Mutating a nanobody against a small, acid-soluble spore protein

The target is a small, acid-soluble spore protein of the alpha/beta type from Bacillota, and the binder is a nanobody. Residues are numbered sequentially along each chain shown.

Target sequence: MPKNAKSPSGKGKQKKPKELTPLDRLKLEIAKELGLAEKIASAGWAELTAAESGRLGGVLNRRLKELQLAIGPKGTLIPTAKS

Starting nanobody: QVQLVESGGGLVQAGDSLRLSCAASGRASSDDATGWFRQALGKEREFVAVINYSGTLIYYTDSVKGRFTISRDNAKNTVYLQMNSLKPEDTAVYYCARWRLPVSSIGSKRTGRTYWGQGTQVTVSS

Predicted structure:
């Protein structure tokens, strides 16, 4: 679900928007656990099937609940408890 | 409620180690999580590590994996962050936080809430 999936066109789009958020990094760890890391690295997130994306999303939600973490602004990881 | 006091910060050189402590007052429960967050000058506070009450679930942000270890001593109501192989990029104020899920029970209701310590400065010079 990184916004970089909106396809850049041409070389002018190689401006470095590639700061991986903490959420992105957690998603990649989960993708690795599911055997999807190489596909994402070579072909991008958009090449995941609906089933693959659903599986990753389900594991992500479970992992966040187990760790008691929530998604905060700009893809940060924050405590699940409200402040 | 809960008060958290961090200690163990300081000025060190790259490659050194520090151990941060987060001593808590107040009761702990099995649904408590404790974590470390850090904020470098001019940057957003970021997650570093989390540990659940039993110590069975631990997670680290990618940049500290293999170098930092979170642990807890429930008898002392204290959580630690062992920081090895420190780099200048680790320079930040380190905050511990404790939080738990909302609890509803007869005659008692508690919304979930995060308690933060005051922070301890870690400065790593090159």

The structures and the changes in binding are all computed, not measured: each change reflects how a structure prediction model scored that variant's interface.

The first candidate carried V50E and L57F in the CDR2 loop and G112A in CDR3. Its predicted affinity fell, so the starting design stayed the incumbent. In the incumbent, V50 lay near the target's L67 and L69, and L57 rested against the target's E66. The candidate docked differently: E50 ended up near T76, L77 and I78 of the target, and F57 against its P22 and T76. A likely factor is that E50 put a negative charge where the incumbent had a greasy side chain facing leucines, though the three mutations were not separated.

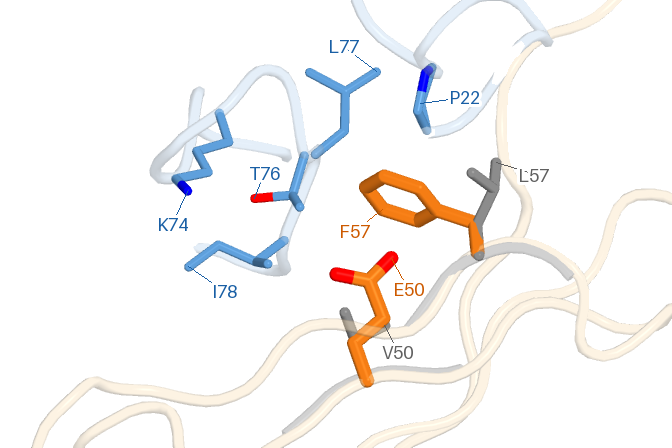
V50E and L57F with the target's P22, K74, T76, L77 and I78, the old binder laid onto the new pose; old side chains are gray, new ones orange and target residues blue. Dashes in these pictures mark polar contacts in a single prediction; only those that persist from model to model count as bonds in the text.

Next came D31T and A33T in CDR1, with G112Q in CDR3. This candidate was strongly disfavored by the calculation, and the incumbent stayed. D31 had used its backbone to hydrogen-bond to the target's Q68, A33 had sat against that same glutamine, and G112 had lain close to the target's A81 and K82. The model could not place the new binder with confidence, so its contacts are unknown. Added bulk at A33 and G112, both small residues close to the target, may have been the problem.

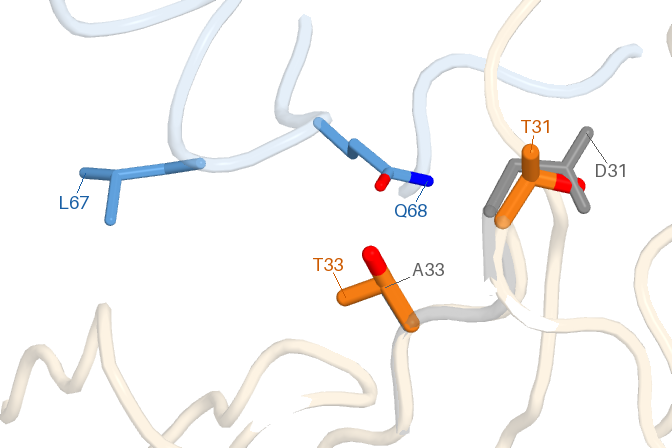
D31T and A33T beside the target's L67 and Q68, with the variant laid onto the earlier design's pose.

The third candidate combined I58W in CDR2 with T114W in CDR3. Predicted affinity fell sharply, leaving the incumbent in place. I58 had only brushed the target's L67, but T114 was busy: it rested on the target's P79, its side chain hydrogen-bonded to the backbone of A81, and its backbone paired with that of K82. No trustworthy placement emerged for the double mutant. Tryptophan is far larger than either original residue, so crowding is a reasonable suspicion.

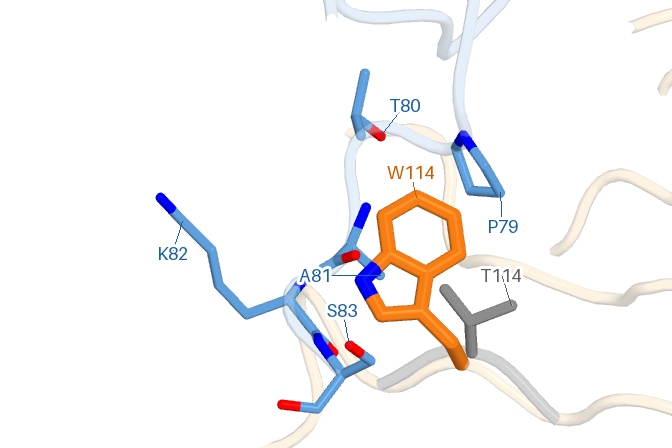
T114W among the target's P79, T80, A81, K82 and S83, with the variant laid onto the earlier design's pose.

Y59M in CDR2 and R113N in CDR3 were then tried together. The calculation disfavored the pair by a wide margin, and the incumbent was kept. Y59 had packed against the target's L26, E29 and L67 while hydrogen-bonding to E29; R113 had sat near the target's A81 and K82 without firm contact. The variant's binding position was left uncertain. Methionine can still fill greasy space, but it lacks tyrosine's hydroxyl, so losing the bond to E29 probably hurt.

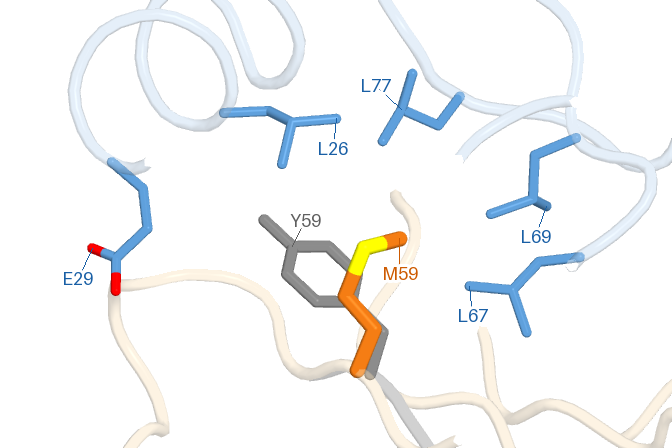
Y59M beside the target's L26, E29, L67, L69 and L77.

Another candidate paired V50R in CDR2 with T114K in CDR3. Its predicted affinity dropped steeply, so the incumbent did not change. V50 had faced the target's L67 and L69, while T114 had held P79, A81 and K82 as before. With the mutations, the model found no placement it could trust. Both changes brought in a long, positively charged side chain, one near leucines and the other near the target's own positive K82, and neither setting looks welcoming to that charge.

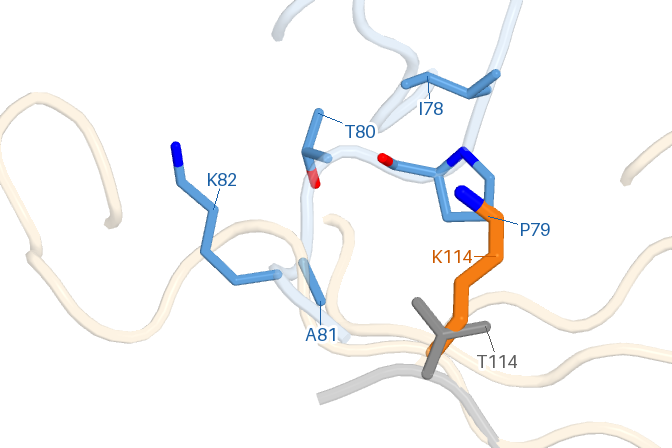
T114K near the target's I78, P79, T80, A81 and K82, with the variant laid onto the earlier design's pose.

The sixth candidate held V50W in CDR2 plus W99F and T114F in CDR3. It too was heavily disfavored, and the incumbent remained. W99 had packed on the target's Q68, P79 and A81, and its side chain had hydrogen-bonded to the backbone of Q68. T114's side chain had made a similar bond to the backbone of A81. Again the predicted placement was unreliable. Phenylalanine keeps the aromatic character of W99 but cannot make a side-chain hydrogen bond of this kind, which may explain part of the loss.

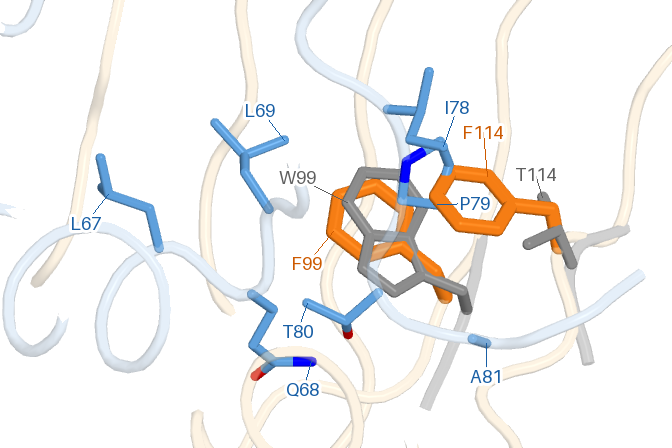
W99F and T114F with the target's L67, Q68, L69, I78, P79, T80 and A81, the variant laid onto the earlier design's pose.

D32N in CDR1 was combined with R100G and G112H in CDR3. Predicted affinity rose, and this candidate became the incumbent. N32 kept the light touch on the target's Q68 that D32 had made, and H112 stayed near A81 and K82 much as G112 had. G100 lay near the target's Q68, T80 and A81, and the neighboring L101 now packed on Q68. Removing the large, charged arginine may have let this part of the loop settle more closely, although this candidate alone could not show which mutation helped.

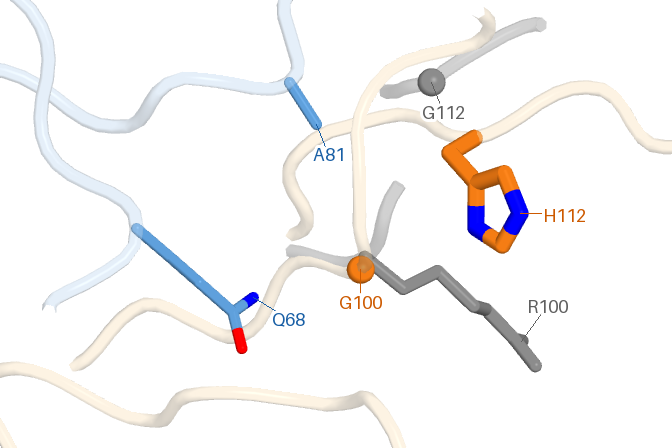
R100G and G112H near the target's Q68 and A81.

On that background, G100R and H112A were tested. The predicted affinity fell far below the incumbent's, so neither was carried forward. G100 and H112 had both lain close to the target without firm contacts, and the mutated binder had no dependable placement. Restoring a bulky, charged side chain at 100 may have crowded the loop again. Yet the starting design had tolerated R100 alongside G112, so the combination may matter as much as either residue.

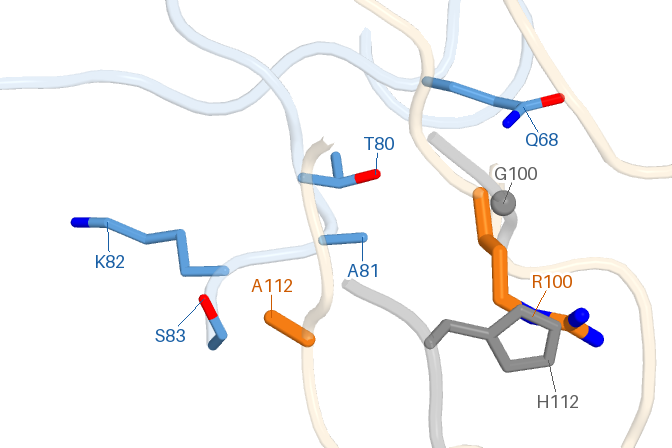
G100R and H112A near the target's Q68, T80, A81, K82 and S83, with the variant laid onto the earlier design's pose.

N32D and H112G followed, returning both positions to their starting residues. The calculation favored the change, and this became the new incumbent. D32 still only grazed the target's Q68, but the backbone of G112 now hydrogen-bonded to that of K82. Glycine's lack of a side chain may have allowed that close approach. The result also isolates an earlier mutation: this incumbent differed from the starting design only by R100G, so that single change was predicted to be favorable by itself.

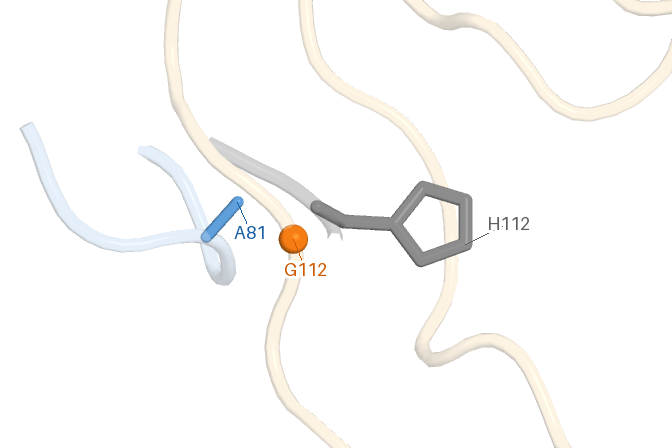
H112G beside the target's A81.

T34D in CDR1, L57Y in CDR2 and L101K in CDR3 came together in the next candidate. Predicted affinity rose again, and all three were carried forward. Y57 still packed on the target's E66, K101 still packed on Q68, and residue 34 had no lasting contact before or after. The one clear gain was indirect: V50 now packed on the target's L69. More polar side chains at 57 and 101 may suit their polar neighbors, but the contacts do not settle which mutation mattered, and they say nothing about T34D.

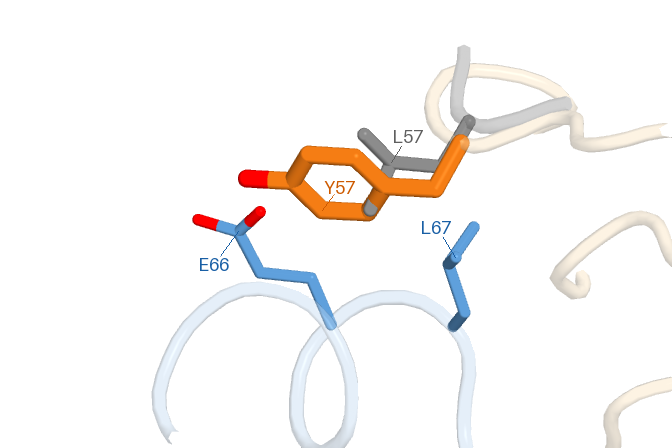
L57Y beside the target's E66 and L67.

A33V in CDR1 was then joined to G112R in CDR3. This was strongly disfavored, and the incumbent stood. A33 had been resting on the target's Q68, and G112 had been pairing its backbone with that of K82. The model lost confidence in how the variant would sit. Both mutations added bulk at tight positions, which is the likeliest common cause.

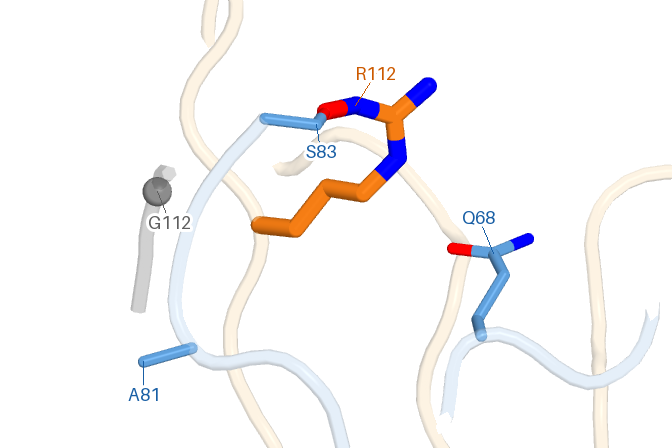
G112R near the target's Q68, A81 and S83.

The twelfth candidate contained A33S in CDR1 with G100L and R113L in CDR3. Its predicted affinity fell sharply, and the incumbent was retained. G100 had been hydrogen-bonding through its backbone to the target's Q68, A33 had packed on the same residue, and R113 had hovered near A81 and K82. No reliable placement was predicted. Serine is only slightly larger than alanine, so the bulkier, greasy leucine at 100 is a plausible culprit, though not an isolated one.

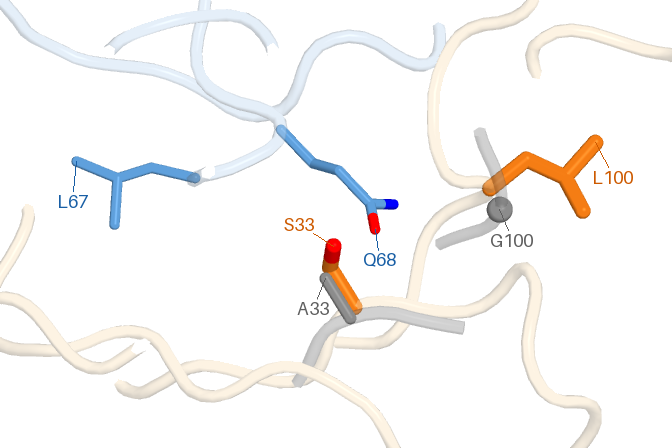
A33S and G100L beside the target's L67 and Q68, with the variant laid onto the earlier design's pose.

D31T in CDR1 and K101L in CDR3 were tested next. Predicted affinity fell by a large margin, and the incumbent survived. The binder shifted to a different position: T31 had no steady contact in place of D31's backbone hydrogen bond to Q68, and L101 packed on the target's P22 instead of Q68. Leucine's greasy side chain may have favored the proline. Still, L101 had packed on Q68 in an earlier incumbent that kept D31, so leucine alone need not explain the shift.

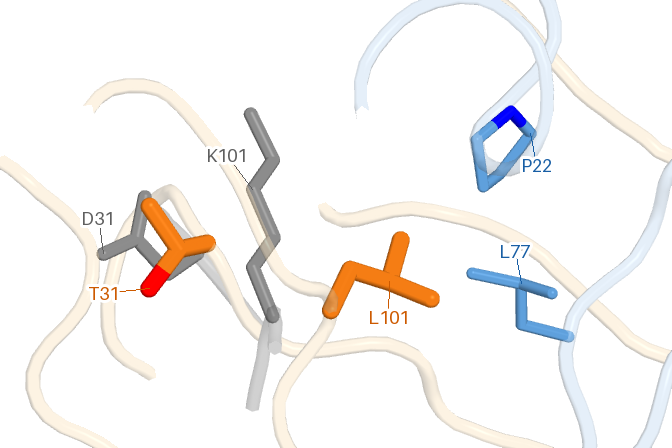
D31T and K101L with the target's P22 and L77, the old binder laid onto the new pose.

Three CDR3 mutations, W99Y, K101I and R110A, made up another candidate. The calculation disfavored it severely, leaving the incumbent unchanged. W99 had been packing on the target's Q68, P79 and A81 and hydrogen-bonding to T80 as well as the backbone of Q68. R110 had packed on A70 and T80, with its side chain bonded to the backbones of P79 and A81. The new placement could not be trusted. Alanine cannot reproduce arginine's side-chain hydrogen bonds, a probable part of the loss.

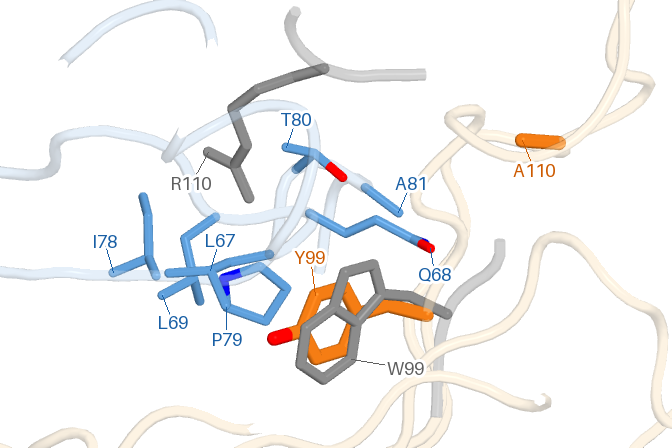
W99Y and R110A with the target's L67, Q68, L69, I78, P79, T80 and A81, the variant laid onto the earlier design's pose.

A33L in CDR1 and T114N in CDR3 were also paired. Predicted affinity again fell far, and the incumbent held. A33 had packed on the target's Q68; T114 had packed on P79, with its side chain bonded to the backbones of A81 and K82 and its own backbone paired with K82. The model gave no firm placement for the variant. Leucine is much larger than alanine and may have crowded Q68. Asparagine is polar like threonine, so polarity alone apparently did not rescue position 114.

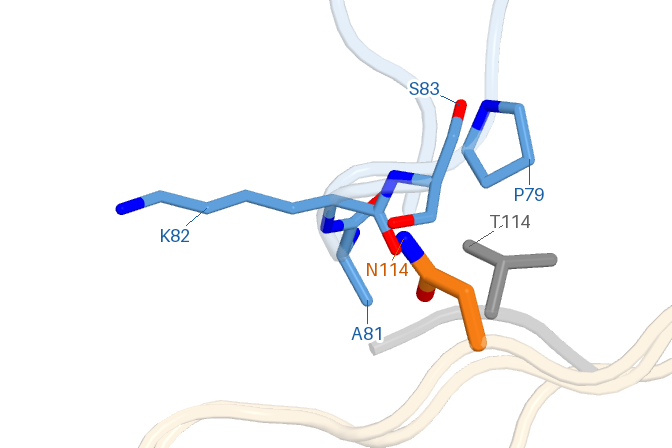
T114N near the target's P79, A81, K82 and S83, with the variant laid onto the earlier design's pose.

Y57F and I58P in CDR2 were combined with K101W in CDR3. This candidate was strongly disfavored, and the incumbent was not replaced. The binder took up another position, where F57 packed on the target's E19 rather than E66, and P58 had no steady contact. W101 left Q68 for P22, T76 and L77, and its side chain hydrogen-bonded to the backbone of L77. The large aromatic tryptophan may have favored this alternative surface, but its new contacts did not bring a better prediction.

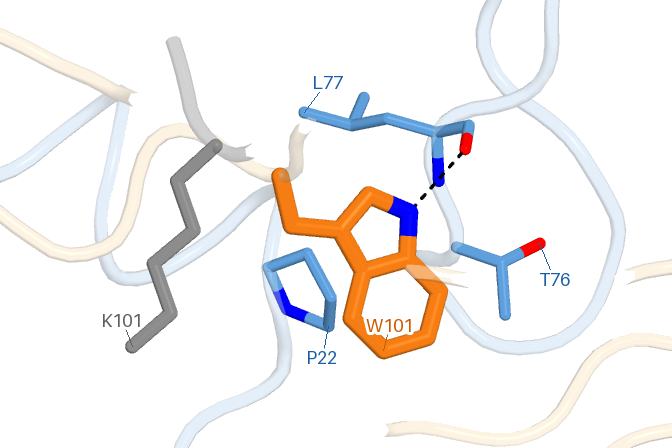
K101W with the target's P22, T76 and L77, the old binder laid onto the new pose.

The overall best was therefore the incumbent carrying R100G, T34D, L57Y and L101K, with a predicted affinity far above that of the starting design.

Best design: QVQLVESGGGLVQAGDSLRLSCAASGRASSDDADGWFRQALGKEREFVAVINYSGTYIYYTDSVKGRFTISRDNAKNTVYLQMNSLKPEDTAVYYCARWGKPVSSIGSKRTGRTYWGQGTQVTVSS

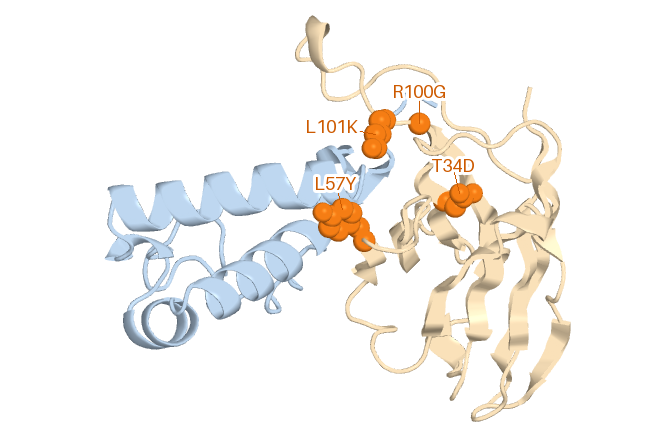
The whole complex, with the target in pale blue, the binder in pale orange and the side chains that differ from the start as orange spheres.

The predictions favor a binder that grips two parts of this target: the stretch from E66 to A70 and the strand and tail from L77 to K82. In CDR3, W99 supplies a broad aromatic surface with hydrogen bonds, and neither phenylalanine nor tyrosine was favored there, always alongside other mutations. T114 looks equally demanding, since tryptophan, lysine, phenylalanine and asparagine all appeared in strongly disfavored candidates. R110 is best kept for its bonds to the target's backbone.

Small residues are favored where the chains run close. Glycine at 100 has the clearest support; glycine at 112 and alanine at 33 are sensible choices, though their replacements were never tested alone. In CDR2, the predictions favor greasy V50 facing leucines, Y59 reaching E29, and tyrosine over phenylalanine at 57. On the framework, D62 and K65 offer charges that match the target's R25 and E29. Lysine at 101 belongs to the best design, while leucine, isoleucine and tryptophan there accompanied large predicted losses. Keeping D31 is also prudent. Above all, avoid bulk at the tight positions, charge facing the leucines, and large greasy side chains at 101 that might draw the binder elsewhere.